The target is peptidase inhibitor I78 from Erythrobacteraceae.

Target sequence, possibly a single domain of the protein: MRIPILTSLALPLAACAGNAEPAETPADRMRQLTGGMCDADAVQNYLGRQANDEIGEEIVEKSGATILRWGPPYSNWTMDYRSNRVNVRYDAAMTITEITCG

Starting antibody Fv, with the heavy and light chains each numbered sequentially: VH: EVQLVESGGGLVQPGGSLRLSCAASGFTISDYFMHWVRQAPGKGLEWVASIAGYTGTTSYADSVKGRFTISADTSKNTAYLQMNSLRAEDTAVYYCARGRNLYGSDDDDSYEPFYWGQGTLVTVSS VL: DIQMTQSPSSLSASVGDRVTITCRASQSIVLGLAWYQQKPGKAPKLLIYSDSNLQSGVPSRFSGSRSGTDFTLTISSLQPEDFATYYCQQQGLIELGTFGQGTKVEIK

Here is the predicted structure of the unmutated complex.
């Protein structure tokens, strides 16, 4: 059922469809609801891209994670697992080579 | 031991140019991100520019983009900040800082800048 | 750009007091947040990285925490050498990111 837009200001009873707030992204909302479950399959299109701060934020957003761990060339990570973390490795040319969760 | 020594600061008129140097010892700058951070008198810290040592990838704060150029000379183990079209608001102490390693181990905790120089003063005044 | 808002801008405290400084990010921070101490005429000194990790050589009375976009630096028992200005900073891969405006901790 479509609620007609009543367009104005104080429509609390009629404003149930108009409660959309632009203050946060859909991904932020999903992370609140799910506790930040990482989905690495959703971000494999970033393989081959240049690692930088903006790309890292995109990968976190689209994977549903809340934190990111960068993996420099020849580095090793601890074996701990975190369901809300996306891991992004890059090579010496700063090209993203692997994206995983944990 | 790791040391960073800034030089090249001084008095310059608006519209002028200066080149700052950050001479590094105790490590190879091409292995690290290197940063310039400034602090106007009585004010807080402001990130200015960064360079990924060996790749040459750079990033700049909006306030200096198009006017400042960060670079590195690996043969001299020195980072530079070329500052052109200087303005009064560029007056600050300029710090060089070593960022995180481009190549890491499990225990590399130099992720954030631990090593800083002592700074060099740039004064832009008529 | 993410803005980092520190509060308070300054505070007065006595030796032995528990001191809390807050930093609020305008958006979620994915890599974490660092805290620095700076004394007059000196370069900043890294205290905390990645929200809560204590830098080597920093006394254990310093701690950091995160709740959503609110970050807190706590000094559990203030010492004479802790009177300084404190800055938070958004962490980045290439760039350092945005610093907070600073919180000056003064002797009461």
């Amino acid at each position: 059922m479509r609620i007609p837009i009543l367009t104005s200001l104080a429509l609390p009873l009629a404003a149930c469809a108009g409660n959309a707030e632009p203050a946060e992204t859909p991904a932020d909302r999903m992370r609140q609801l799910t506790g930040g479950m990482c989905d690495a399959d959703a971000v494999q299109n970033y393989l081959g891209r240049q690692a930088n701060d903006e790309i890292g934020e995109e990968i976190v957003e689209k994977s549903g994670a809340t934190i990111l761990r960068w993996g420099p060339p020849y580095s090793n990570w601890t074996m701990d697992y975190r369901s809300n973390r996306v891991n992004v490795r890059y090579d010496a040319a700063m090209t993203i080579t692997e994206i995983t969760c944990g | 031991e790791v040391q960073l020594v800034e030089s090249g600061g001084g008095l310059v008129q608006p519209g002028g140019s200066l080149r700052l140097s950050c001479a590094a010892s105790g490590f190879t700058i091409s292995d690290y991100f290197m940063h310039w951070v400034r602090q106007a008198p009585g004010k807080g810290l402001e990130w200015v520019a960064s360079i990924a040592g060996y790749t040459g990838t750079t990033s700049y704060a909006d306030s200096v983009k198009g006017r400042f150029t960060i670079s590195a000379d690996t043969s001299k183990n020195t980072a530079y900040l070329q500052m052109n079209s200087l303005r009064a608001e560029d007056t600050a102490v300029y710090y060089c800082a070593r960022g995180r390693n481009l190549y890491g181990s499990d225990d590399d905790d130099s992720y954030e800048p631990f090593y800083w120089g002592q700074g060099t003063l740039v004064t832009v005044s008529s | 750009d993410i803005q980092m808002t520190q509060s308070p801008s300054s505070l007065s405290a006595s030796v032995g007091d528990r001191v809390t400084i807050t930093c609020r990010a305008s958006q979620s921070i994915v890599l974490g947040l660092a805290w620095y101490q700076q004394k007059p005429g000196k370069a900043p000194k890294l205290l905390i990285y990645s929200d809560s990790n204590l830098q080597s050589g920093v006394p254990s009375r310093f701690s950091g925490s995160r709740s959503g976009t609110d970050f807190t630096l706590t000094i559990s028992s203030l010492q004479p050498e802790d009177f300084a200005t404190y800055y938070c900073q958004q962490q980045g891969l290439i760039e350092l990111g945005t610093f907070g405006q600073g919180t000056k901790v003064e002797i009461k």

Every structure and binding outcome here comes from prediction rather than measurement.

The first candidate puts phenylalanine in place of light Ile94, a CDR-L3 residue that rests against target Asn52 and Met94 and hydrogen-bonds through its backbone to target Asp53. Against the target, it is predicted to perform worse than the running best, here the starting design. Phenylalanine only grazes Asp53, while light Leu93 loses its contact with Met94 and light Glu95 its hydrogen bond to Asp53. The ring probably fits poorly and unsettles its neighbours.

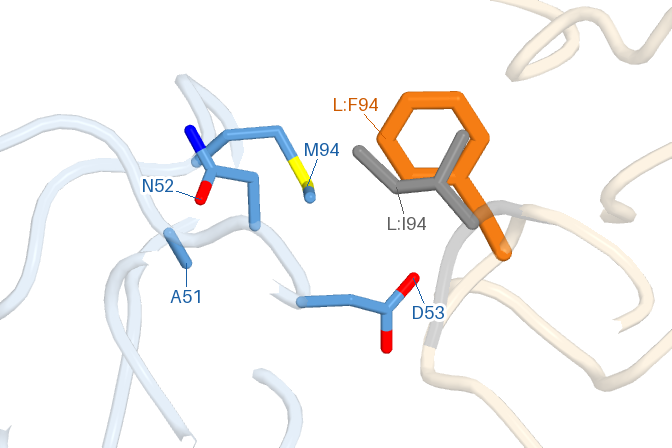
Phenylalanine in place of light Ile94 near target Ala51, Asn52, Asp53 and Met94, with the old side chain gray, the new one orange and the target blue. Each close-up shows one of several predicted models, with close polar atoms joined by dashes; the description keeps to bonds found in a majority of the models.

Next comes aspartate in place of heavy Asn101, which sits in CDR-H3 and just brushes target Pro72. In the prediction, this binder performs like the running best, and the change is not kept. Aspartate brushes Pro72 in the same way, so the added charge seems to have little to interact with.

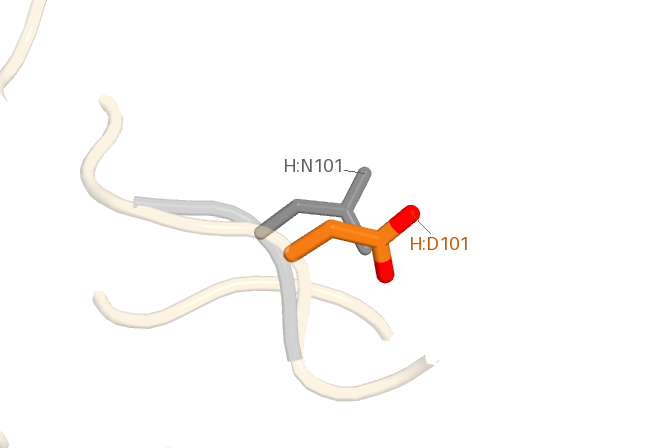
Aspartate in place of heavy Asn101, with no target residue near enough to draw.

One candidate pairs aspartate in place of heavy Phe33, in CDR-H1, with tyrosine in place of heavy Ser105, in CDR-H3. The phenylalanine lies lightly against target Met94, and the serine against target Ser75 and Asn76. Predicted affinity falls far below the running best. No reliable bound arrangement emerges. A charge near the greasy methionine or a bulky ring beside the target loop could be responsible, but the pair cannot tell us which.

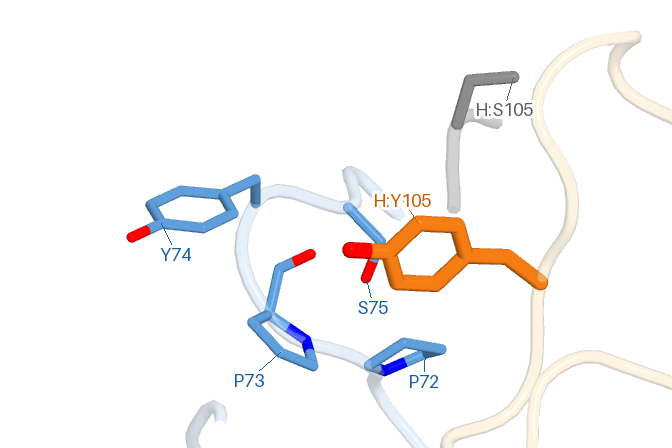
Tyrosine in place of heavy Ser105, laid onto the earlier design's pose, with target Pro72, Pro73, Tyr74 and Ser75.

In CDR-L1, isoleucine goes in place of light Leu31, which lies against Leu68 and Trp70 on a target strand. This produces modelled binding about equivalent to the running best, so leucine stays. Isoleucine keeps the contact with Trp70 but gives up Leu68, suggesting that this hydrophobic spot tolerates some variation in shape.

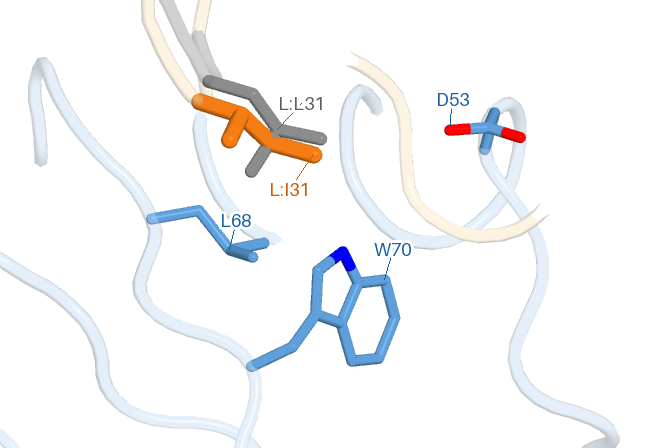
Isoleucine in place of light Leu31, with target Asp53, Leu68 and Trp70.

In the same loop, a candidate has arginine in place of light Ser28, which makes only a glancing contact with target Asp28. Predicted affinity stays about the same, and serine is retained. The arginine skims target Glu57, Val60, Glu61, Ala65 and Thr66 without forming a salt bridge. Merely bringing a positive charge near acidic residues appears to be insufficient.

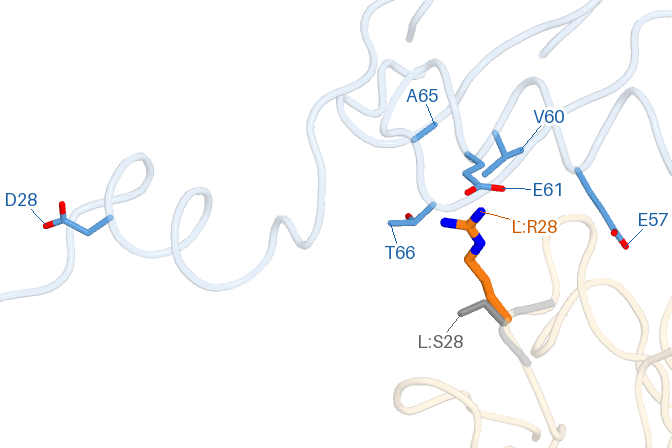
Arginine in place of light Ser28, with target Asp28, Glu57, Val60, Glu61, Ala65 and Thr66.

Aspartate in place of heavy Tyr54 now comes with isoleucine in place of light Leu93. The CDR-H2 tyrosine hydrogen-bonds to the backbone of target Ala92. The leucine nestles among target Ala51, Asn52, Trp70, Tyr90 and Met94, with its backbone bonded to Asp53. Think of this pair as a large downgrade to predicted binding. The model cannot place the antibody with confidence, and either change might be the cause.

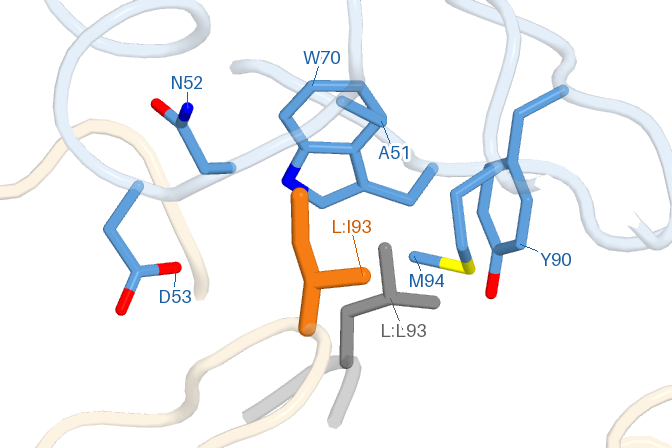
Isoleucine in place of light Leu93, with target Ala51, Asn52, Asp53, Trp70, Tyr90 and Met94.

The following candidate carries only isoleucine in place of light Leu93, the residue in that largely hydrophobic pocket by target Trp70 and Tyr90. It is predicted to perform far worse than the running best, again without a dependable pose. This change alone is therefore enough to account for the previous result, leaving the effect of aspartate at heavy 54 unknown. Isoleucine matches leucine in size but branches closer to the backbone, so the pocket probably selects for shape.

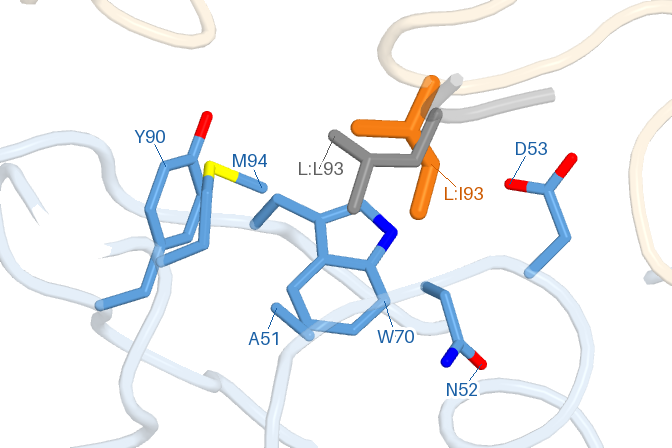
Isoleucine in place of light Leu93 as a single change, among target Ala51, Asn52, Asp53, Trp70, Tyr90 and Met94.

Further along CDR-L3, arginine goes in place of light Glu95, whose backbone hydrogen-bonds to target Asp53 while its negative side chain sits close to that same acid. The binder is predicted to outperform the running best and takes over that role. Arginine keeps the backbone bond, lies against Asp53 and forms salt bridges with target Glu54 and Glu57. The likely benefit is that repulsion becomes attraction at the acidic start of a target helix.

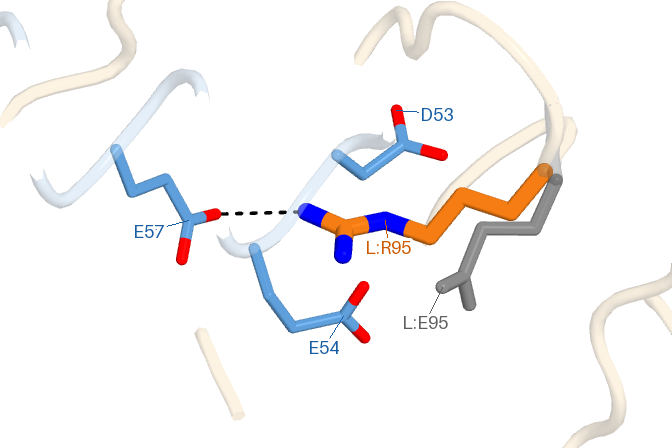
Arginine in place of light Glu95, with target Asp53, Glu54 and Glu57.

On this new background comes arginine in place of heavy Thr55, a CDR-H2 residue that leans on target Met94. Computed affinity roughly matches the running best, and the change is left behind. The arginine finds no lasting partner, while heavy Tyr103 gains a backbone-to-backbone hydrogen bond with target Tyr74. The loss and gain may offset each other, or the threonine contact may matter little.

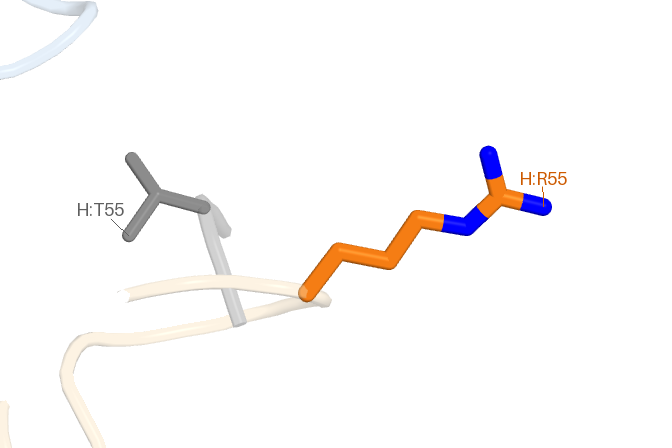
Arginine in place of heavy Thr55, with the old binder laid onto the new pose and no target residue near enough to draw.

Another candidate combines phenylalanine in place of heavy Leu102, which grazes target Pro72 and Pro73, with threonine in place of light Leu93, the occupant of the pocket by target Trp70. Together they produce far looser predicted binding than the running best. No trustworthy pose is found. Threonine branches early like isoleucine and is also smaller and polar, which makes it the natural suspect, though the phenylalanine is not tested separately.

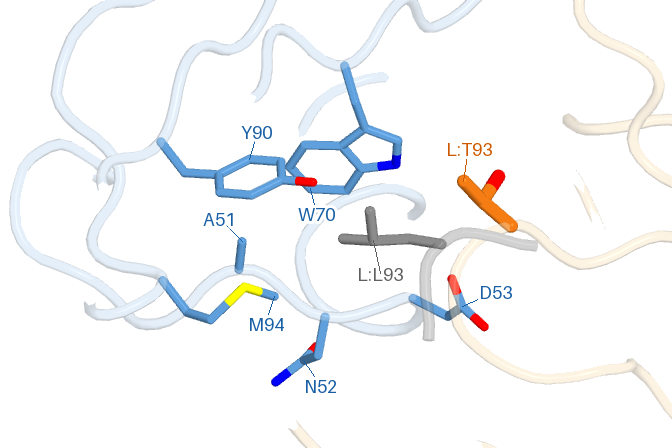
Threonine in place of light Leu93, with target Ala51, Asn52, Asp53, Trp70, Tyr90 and Met94.

Methionine in place of light Val30 is then tried with tyrosine in place of light Arg95. The CDR-L1 valine touches target Val60 and shares a backbone hydrogen bond with target Leu68, while the arginine engages target Asp53, Glu54 and Glu57. Predicted affinity goes down sharply. With no credible pose, the cause is uncertain: tyrosine cannot make the salt bridges, and the longer methionine may disturb the backbone pairing.

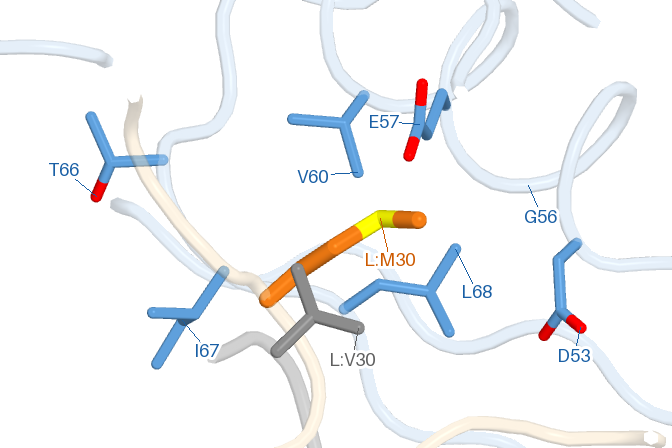
Methionine in place of light Val30, with target residues including Gly56, Glu57, Val60 and Leu68.

A further pairing has valine in place of heavy Tyr103, which in the running best contacts target Ala92, and serine in place of light Arg95, the partner of the target's acidic patch. This counts as a downgrade to predicted binding. Valine settles against target Tyr74. Serine keeps the backbone bond to Asp53 and adds a side-chain hydrogen bond to it, but the salt bridges are gone. Their loss is a plausible cause, although removing the tyrosine ring may contribute.

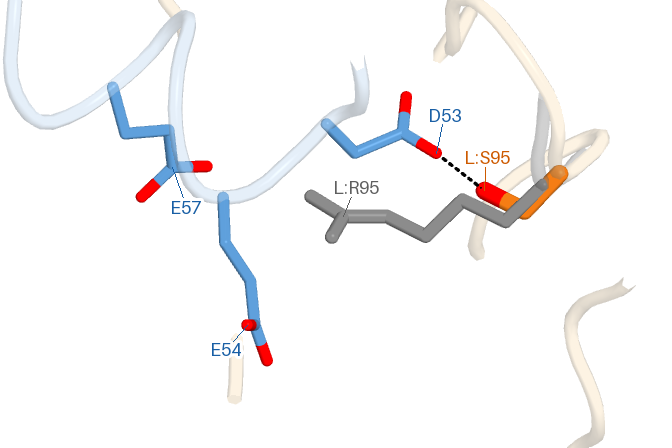
Serine in place of light Arg95, with target Asp53, Glu54 and Glu57.

Now leucine goes in place of light Val30, the residue that touches target Val60 and pairs with the backbone of target Leu68. The variant is predicted to perform worse than the running best. Leucine still reaches Val60, but the backbone hydrogen bond disappears. Valine branches at its beta carbon, which favours an extended backbone, and leucine may be less able to hold that geometry.

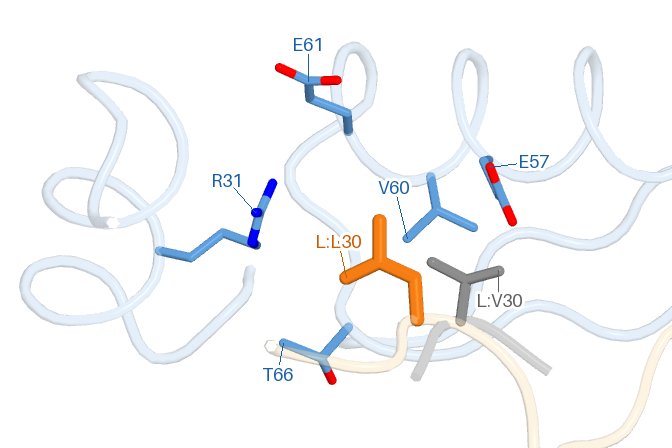
Leucine in place of light Val30, with the old binder laid onto the new pose, near target Arg31, Glu57, Val60, Glu61 and Thr66.

Isoleucine in place of that same light Val30 is combined with valine in place of heavy Ala52, a CDR-H2 residue in slight contact with target Met94. In the model, this binder outperforms the running best, and both changes are carried forward. Isoleucine, beta-branched like valine, preserves the bond to target Leu68 and contacts Glu57 as well as Val60. Heavy Val52 and Leu102 now press on Met94, and heavy Tyr103 gains a backbone bond with target Tyr74. Both changes plausibly fill spare room, but neither can be credited alone.

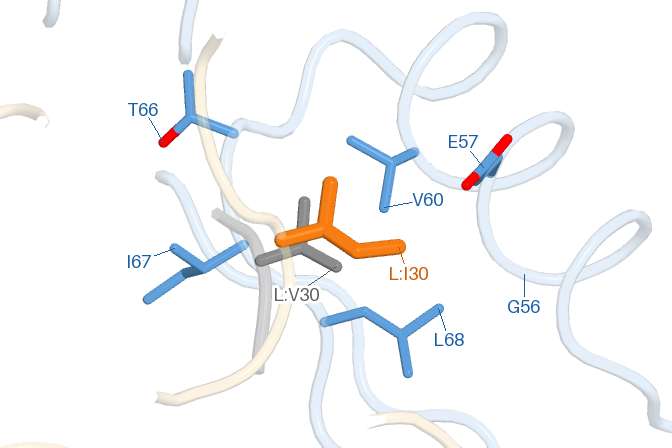
Isoleucine in place of light Val30, with target Gly56, Glu57, Val60, Thr66, Ile67 and Leu68.

Back in CDR-H3, isoleucine goes in place of heavy Gly104, which skims target Pro72, Tyr74 and Ser75. Predicted affinity increases, making this the running best. The isoleucine itself only brushes Pro72. Elsewhere, heavy Tyr54 gains contact with target Ala92, heavy Tyr103 with Pro73, and light Ile30 with Gly56. Meanwhile, heavy Phe33 and Leu102 come off Met94, and Tyr103 loses its backbone bond to Tyr74. These mixed shifts do not clearly explain the gain, though replacing a flexible glycine may steady the loop.

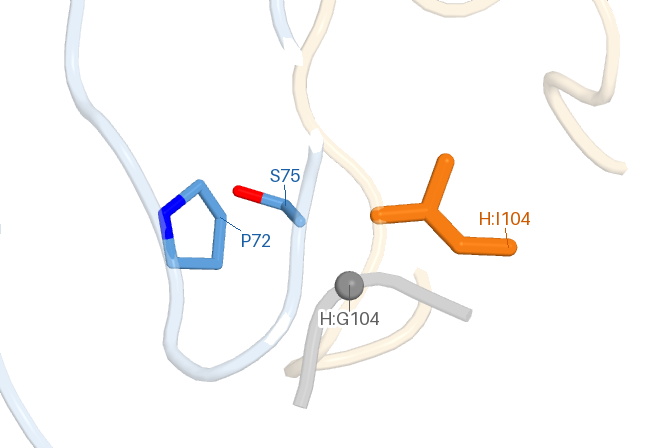
Isoleucine in place of heavy Gly104, with target Pro72 and Ser75.

Beside it, lysine goes in place of heavy Ser105, which by now rests on target Pro72 and hydrogen-bonds to the backbone of target Asn76. This produces looser predicted binding than the running best, so serine stays. Lysine lies against target Ser75 and makes neither of the serine's contacts. A short polar side chain seems to suit this spot, consistent with the poor prediction for the earlier pair containing tyrosine here.

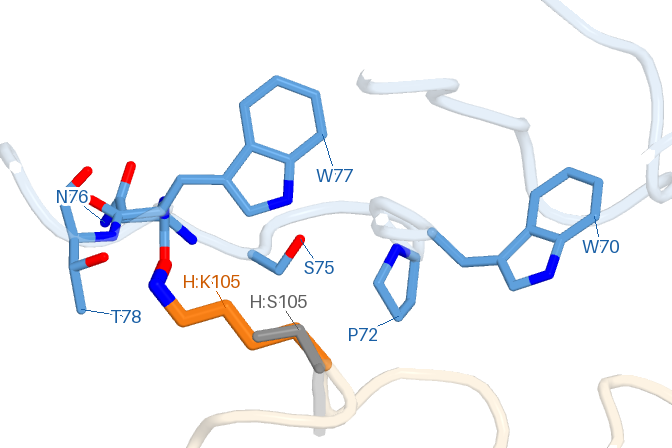
Lysine in place of heavy Ser105, with target Trp70, Pro72, Ser75, Asn76, Trp77 and Thr78.

The best design overall carries valine in place of heavy Ala52, isoleucine in place of heavy Gly104, isoleucine in place of light Val30 and arginine in place of light Glu95. It is predicted to bind far better than the starting design, with a confidently modelled interface.

Its sequence: VH: EVQLVESGGGLVQPGGSLRLSCAASGFTISDYFMHWVRQAPGKGLEWVASIVGYTGTTSYADSVKGRFTISADTSKNTAYLQMNSLRAEDTAVYYCARGRNLYISDDDDSYEPFYWGQGTLVTVSS VL: DIQMTQSPSSLSASVGDRVTITCRASQSIILGLAWYQQKPGKAPKLLIYSDSNLQSGVPSRFSGSRSGTDFTLTISSLQPEDFATYYCQQQGLIRLGTFGQGTKVEIK

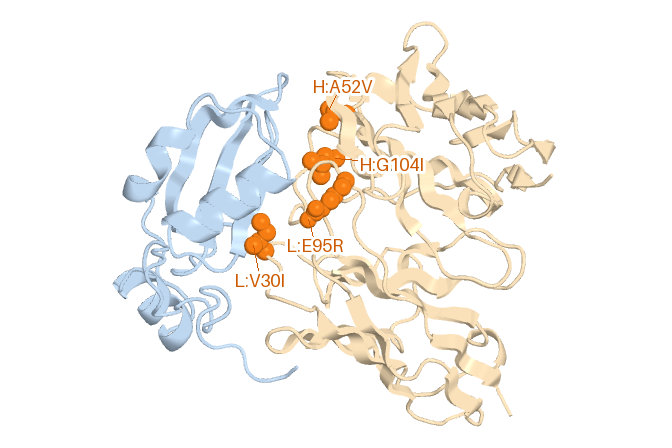
The whole final complex, with the target pale blue, the binder pale orange and the side chains that differ from the start as orange spheres.

For this target, the predictions favour a closely fitted light chain. They call for leucine at light 93, in the pocket by target Trp70, Tyr90 and Met94, and isoleucine at light 94, with both backbones bonded to target Asp53. At light 95 they favour arginine facing the acidic patch, where it finally pairs with target Asp53 and Glu57. Light 30 suits a beta-branched hydrophobic residue that preserves the backbone bond to target Leu68, and light 31 accepts leucine or isoleucine against target Trp70.

On the heavy chain, the favoured design sets Val52, Tyr54 and Thr55 against the target's Ala92 to Met94 stretch, and Tyr103 against target Pro73 and Tyr74. Isoleucine is preferred to glycine at heavy 104, and a small hydrogen-bonding serine suits heavy 105. Heavy Asp107, never varied, forms a salt bridge with target Arg69 and hydrogen-bonds to target Thr78.

The predictions argue against early branching at light 93, a phenylalanine ring at light 94, an acid at light 95, leucine at light 30 and a long side chain at heavy 105. Extra charges with no firm partner bring no predicted benefit.